Engineer: The target is a DUF7716 domain-containing protein: MKKMQGFTNLFSTVNSHTDNDWVYTKMDKWEEEPGNAIFYLISEEEIDDLEEDDKTVENSAGELIPKSLEKENVETWLDVQTLQAIFEVIQKKVTAPDNDILIRAINHYREYDDFMEG

The starting nanobody, numbered sequentially along its chain, is: DVQLVESGGGLVQAGGSLRLSCAASGFTFSDNKMYWGRQAPGKGREWVSFIFYKSGRTAYASSVKGRFTISRDNAKNTLYLQMNNLKPEDTALYYCAKNEIISKRPRRSWGQGTQVTVSS

The predicted pose of the binder on its target:
Amino acid sequence: MKKMQGFTNLFSTVNSHTDNDWVYTKMDKWEEEPGNAIFYLISEEEIDDLEEDDKTVENSAGELIPKSLEKENVETWLDVQTLQAIFEVIQKKVTAPDNDILIRAINHYREYDDFMEG
Amino acid sequence: DVQLVESGGGLVQAGGSLRLSCAASGFTFSDNKMYWGRQAPGKGREWVSFIFYKSGRTAYASSVKGRFTISRDNAKNTLYLQMNNLKPEDTALYYCAKNEIISKRPRRSWGQGTQVTVSS
């Protein structure tokens, strides 16, 4: 799995990523300080392998996560392809969008299950 | 059980067109965002296109933008990909997909795929 510290690292990693993996985060940190949140890129195969090795735990929401991340209580946030689609919609309307508009676009998608137009 | 069955692939010359279909069952199609992905020989699976269920908004990978069009027919539970001006680098196994929760974790469910081969 890959740890990404801060939103800028998430954005650059997601834009270059070719597989559809899942991004996990501490939801309270995302809500409080999204620019400084920590993200984990975890594939379906990685979580399945961890489960086979008895290295998963349930988080407080009942979701299986890596045992190594139990203390952080991470949750599934978004998949890579949804993030790429969110970013592309903004990039059609805004040249060189900053982190603030990209964060707002993510929060819009998560709240309304629809894209923000820019 | 989710079932996704792709069709419409084939052999086509560069510059040609194909229309892929994905027949969906086992879930409420109209309430789900849908994806097209592809896997070229010797490469990982890559995202091609996405269509949202509420607004019908679409997004495309830069490599296919302007050439491919995703659409859906909710009455027929069918997803489409219209592929125009095809290039040899578009040769791949094409899959439709949806996200779901299985065994307490997120997973993407894929069809078996339909082969598209573009000759030069």

Analyst: Every structure and effect on binding here is a computational prediction, not a measurement.

Engineer: The first step makes A59Y in the binder's CDR2 and R105K in CDR3. What happens?

Analyst: A59 only grazes target A85, while R105 lies against target I47 and forms salt bridges with D48 and E51. Predicted affinity is much higher, and this becomes the parent sequence. Y59 reaches target V89, D114, F115 and E117, hydrogen-bonding to D114. K105 keeps both bridges and adds target L64. The tyrosine probably covers surface that alanine cannot, though either substitution may contribute.

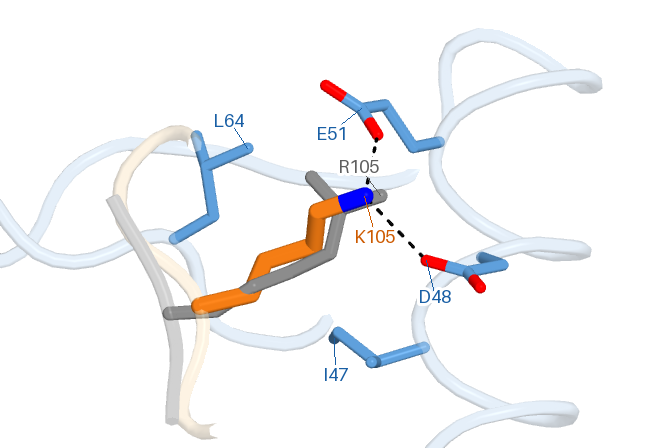
R105K is shown with the old side chain gray, the new one orange, and target I47, D48, E51 and L64 blue. In every panel, a dashed line is a polar contact in that particular model; the discussion ignores those that don't recur across predictions.

Engineer: What about S55R with K104D?

Analyst: S55 hydrogen-bonds to target D114. K104 contacts target E58, E63 and L64, with a salt bridge to E58 and a backbone hydrogen bond to L64. The modelled interface deteriorates sharply. No reliable placement emerges, so new contacts are unknown, but aspartate near two glutamates would plausibly be repelled.

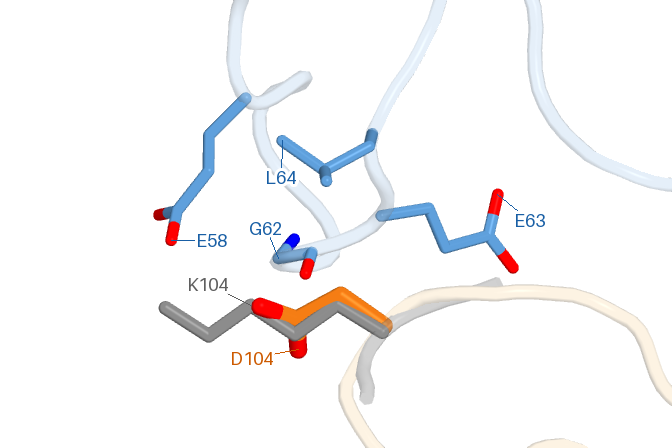
K104D is shown with target E58, G62, E63 and L64.

Engineer: And K104R with R108L?

Analyst: K104 pairs with target E58. R108 touches target N20, bridges to D79 and hydrogen-bonds to Q81 and, through its backbone, E44. This is predicted to weaken binding greatly. R104 retains most of lysine's contacts, whereas L108 keeps only the backbone bond. Lost polar contacts at 108 are a likely cause, although arginine's bulk at 104 could matter too.

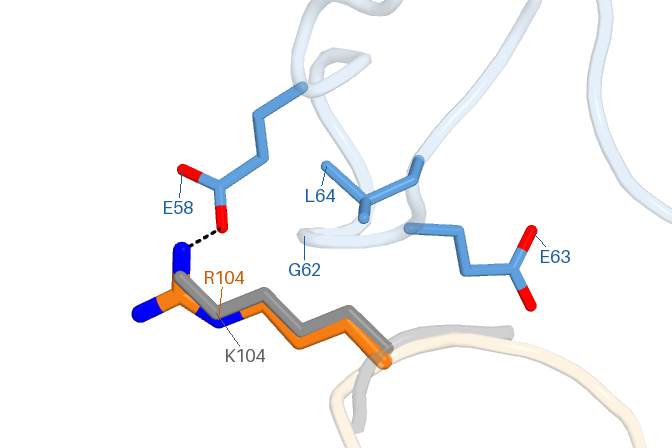
K104R appears beside target E58, G62, E63 and L64.

Engineer: How do Y53H and R108K fare?

Analyst: Y53 brushes target D113, and R108 engages target N20, E44, D79 and Q81. The modelled interface improves, so both carry forward. H53 remains peripheral, and K108 keeps the D79 bridge but loses Q81. Binder W47 and K65 gain contacts with target Q84 and K92, respectively, yet the contacts do not clearly explain the gain.

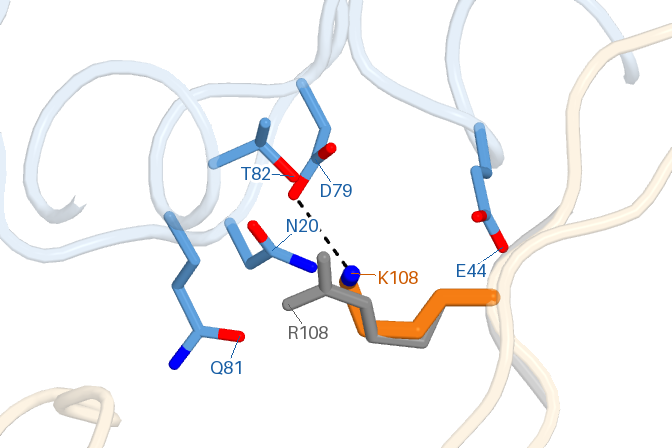
R108K is drawn with target N20, E44, D79 and Q81.

Engineer: What do K33N and K108Q do?

Analyst: K33, in CDR1, hydrogen-bonds to target Y109 and bridges to D113, while K108 bridges to target D79. Predicted affinity is higher, and both join the parent sequence. N33 hydrogen-bonds to target D113, and Q108 to target Q81. Two salt bridges disappear, so neutral amides may suit these sites, perhaps because they cost less to remove from water.

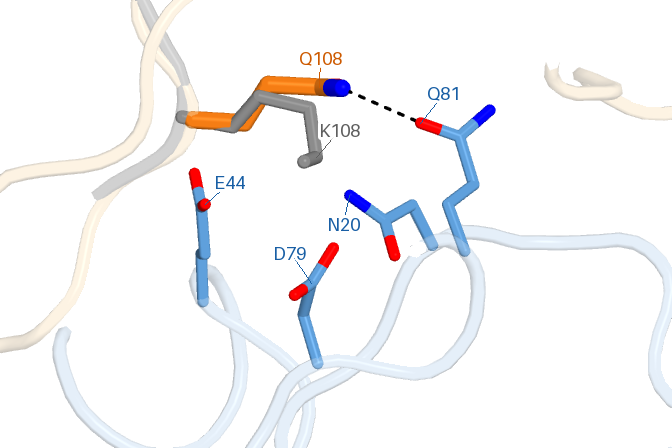
K108Q is shown with target N20, E44, D79 and Q81.

Engineer: Suppose the step is N33K with Y59A.

Analyst: N33 bonds to target D113, and Y59 spans target V89, D114, F115 and E117. The pair is predicted to weaken binding. K33 recovers its salt bridge, but A59 touches only F115. Losing the ring and its hydrogen bonds probably hurts, though that effect is not isolated.

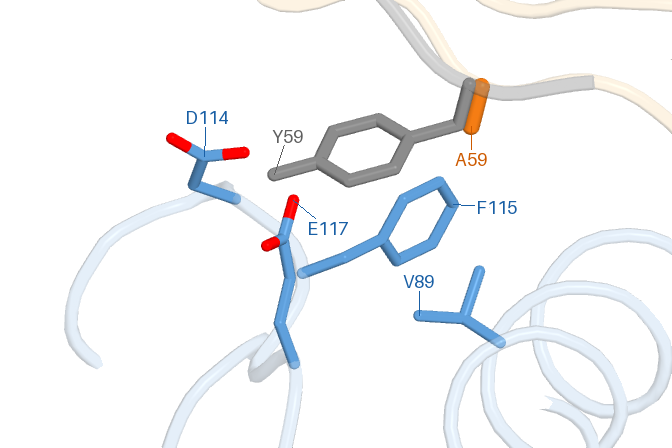
Y59A appears with target V89, D114, F115 and E117.

Engineer: What about K104Y and Q108D?

Analyst: K104 holds target E58 and L64, while Q108 meets target N20, E44 and Q81. Predicted affinity is far lower. Y104 merely skims target G62 and E63, and D108 has no stable partner. Removing a positive charge and adding a negative one likely suits this acidic surface poorly.

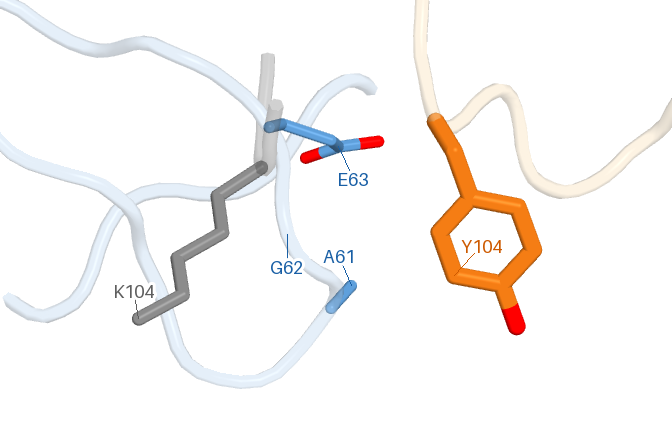
K104Y is shown near target A61, G62 and E63, with the old binder overlaid on the new pose.

Engineer: And K104H with R107S?

Analyst: K104 bridges to target E58, and R107 rests on target E44 while bridging to D48. The modelled interface deteriorates greatly. H104 makes no lasting contact, and S107 offers just a hydrogen bond to E44. Both salt bridges vanish, suggesting this stretch of CDR3 needs long, positive side chains.

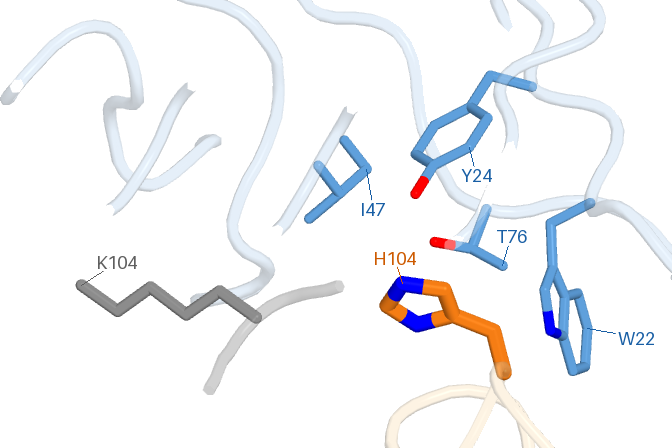
K104H is drawn with target W22, Y24, I47 and T76, with the old binder overlaid on the new pose.

Engineer: What follows from Y35L and F52R?

Analyst: Y35 lightly touches target N20, D79 and Q81, while F52 sits against target Y109, D113, D114 and F115. Predicted affinity is essentially unchanged, and the parent sequence stays. L35 grazes Q81. R52 keeps much of the packing, hydrogen-bonds to Y109 and bridges to D113. Contacts lost elsewhere may offset those gains.

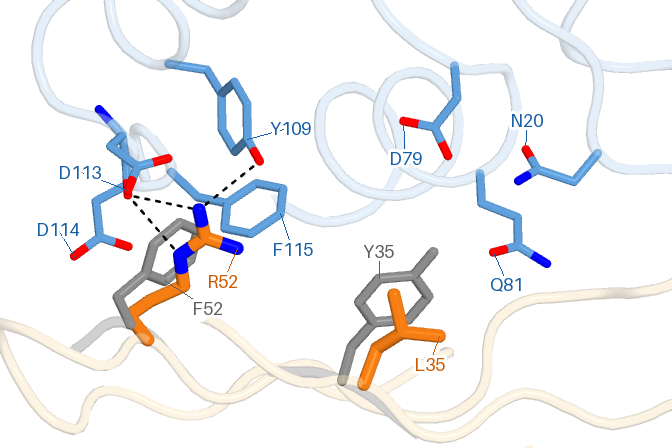
F52R and Y35L appear with target N20, D79, Q81, Y109, D113, D114 and F115.

Engineer: How about N33Y with F50D?

Analyst: N33 bonds to target D113, and F50 covers target A85 and F115. This step is predicted to weaken binding severely. Y33 scarcely reaches target Y109, and D50 keeps only F115. A charge on a hydrophobic patch is probably costly, as may be the missing D113 bond.

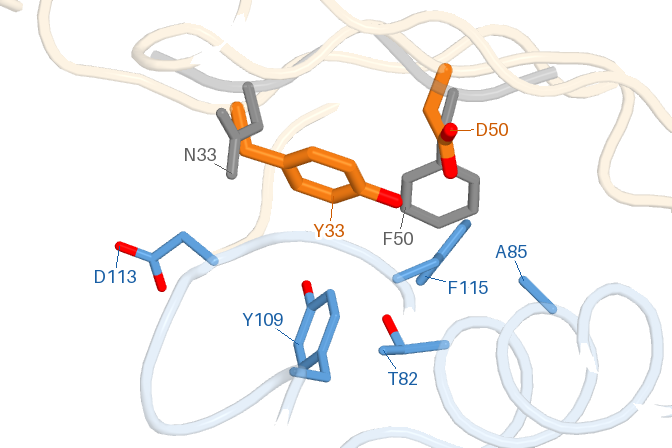
F50D and N33Y are shown with target A85, Y109, D113 and F115.

Engineer: And F50W with F52R?

Analyst: Both phenylalanines touch target F115, with F50 also on A85. Predicted affinity is lower. W50 loses A85, while R52 makes the same contacts as it does alongside Y35L. Since that pairing is neutral, suspicion falls on tryptophan, which may be too large here.

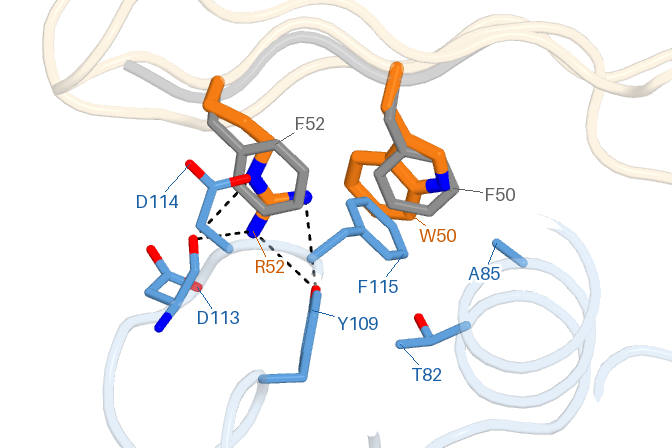
F52R and F50W are drawn with target A85, Y109, D113, D114 and F115.

Engineer: What happens with N99V and R107L?

Analyst: N99 leans on target W22 and hydrogen-bonds to D79, while R107 engages target E44 and D48. The modelled interface deteriorates markedly, and the binder shifts. V99 just brushes target Y109, and L107 finds no consistent contact. Neither side chain can bond to those acids, which likely loosens CDR3.

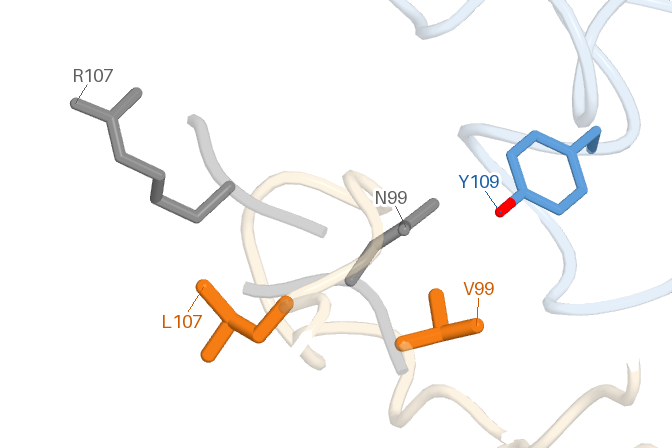
R107L and N99V are shown with target Y109, with the old binder overlaid on the new pose.

Engineer: What about R57Y with Y59A?

Analyst: R57 bridges to target D114 and E117, which Y59 also contacts, along with V89 and F115. Predicted affinity drops steeply. Y57 settles on V89 and F115, and A59 on target A85. The relocated ring apparently cannot replace the lost salt bridges and hydrogen bonds.

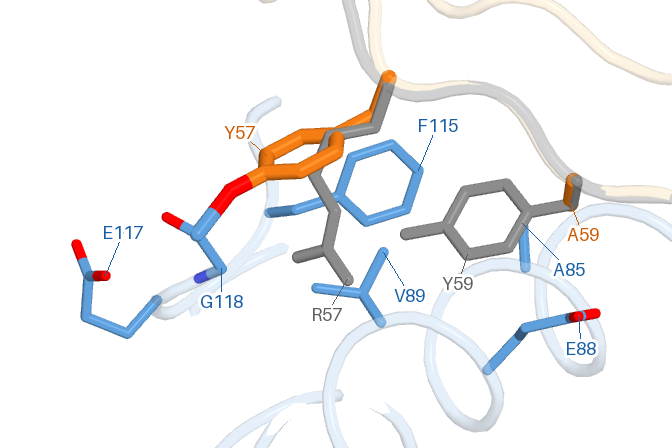
Y59A and R57Y appear with target A85, V89, F115 and E117, with the old binder overlaid on the new pose.

Engineer: And F29I with F52M?

Analyst: F29 has no regular target contact, while F52 meets target Y109, D113, D114 and F115. The modelled interface is about as good as before, so neither is kept. I29 stays uninvolved, and M52 retains D114 and F115, which may be enough packing.

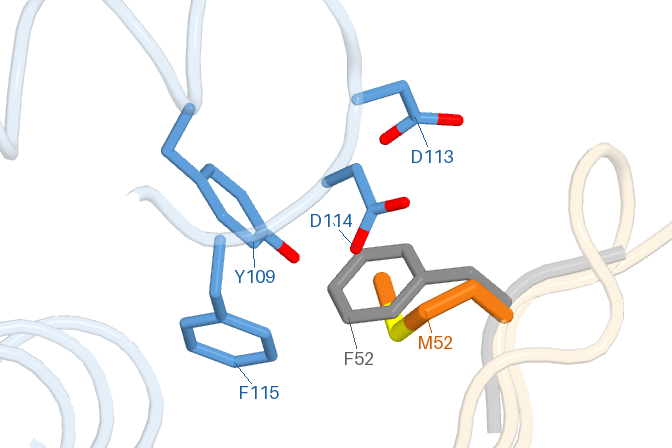
F52M is shown with target Y109, D113, D114 and F115.

Engineer: How do Y35S and F52W compare?

Analyst: Y35 skims target N20, D79 and Q81, and F52 occupies the patch around target F115. Predicted affinity is much lower. S35 loses contact, while W52 hydrogen-bonds to target Y109 but leaves D113 and D114. Binder W47 also loses its hold on target A85 and its bond to E88. The larger ring may displace the binder, or serine may leave a cavity.

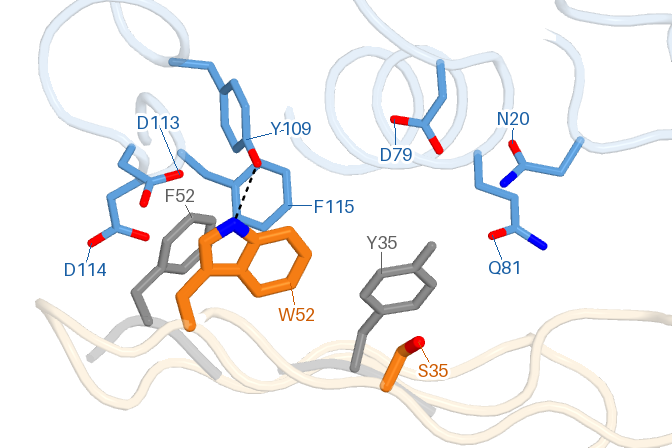
F52W and Y35S are drawn with target N20, D79, Q81, Y109, D113, D114 and F115.

Engineer: What about P106V with R107H?

Analyst: P106 nestles against target W22, Y24 and T76, and R107 bridges to target D48. The substitutions are predicted to weaken binding. V106 loses Y24, and H107 hydrogen-bonds to target E44 without the bridge. Proline's rigidity and arginine's charge may both matter.

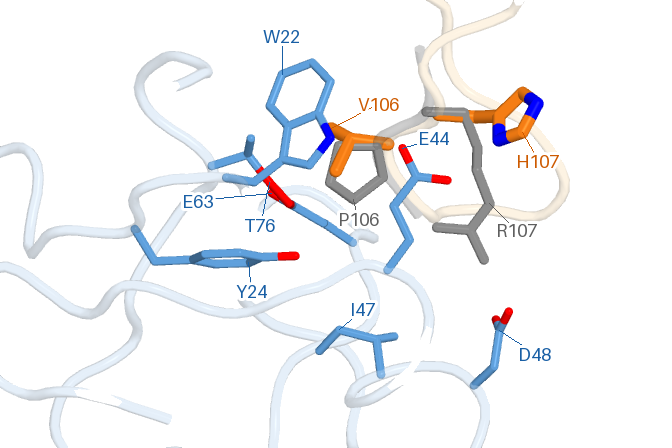
P106V and R107H appear with target W22, Y24, E44, D48 and T76.

Engineer: Which design ranks best overall?

Analyst: The one carrying K33N, Y53H, A59Y, R105K and R108Q, with predicted affinity far above the start: DVQLVESGGGLVQAGGSLRLSCAASGFTFSDNNMYWGRQAPGKGREWVSFIFHKSGRTYYASSVKGRFTISRDNAKNTLYLQMNNLKPEDTALYYCAKNEIISKKPRQSWGQGTQVTVSS

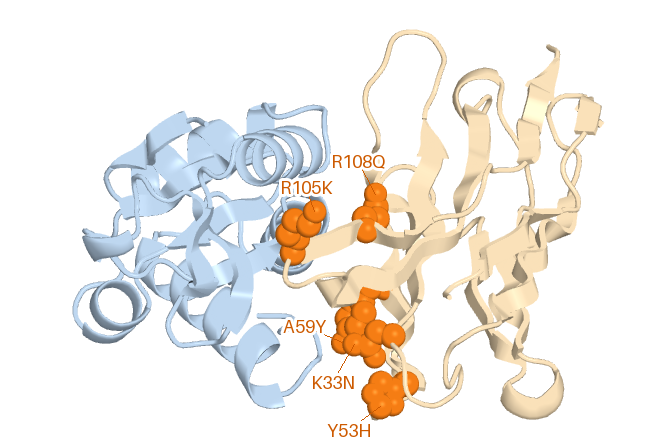
The whole complex shows the target pale blue, the binder pale orange, and side chains differing from the start as orange spheres.

Engineer: What does this target want from a binder?

Analyst: The predictions favor long, positive side chains at binder 104, 105 and 107, facing target E58, E51 and D48, with binder P106 against target W22 and Y24. Neutral amides suit binder 33, 99 and 108, which bond to target D113, D79 and Q81.

They also favor aromatic binder residues W47, F50 and Y59 over the target surface around A85, V89 and F115, with binder R57 pairing with target D114 and E117. Binder 52 appears to accept phenylalanine, methionine or arginine.

Because substitutions come in pairs, individual preferences are inferences. The predictions argue against acids at binder 50, 104 or 108, replacing K104, leucine at 107 or 108, tryptophan at 50 or 52, and alanine at 59.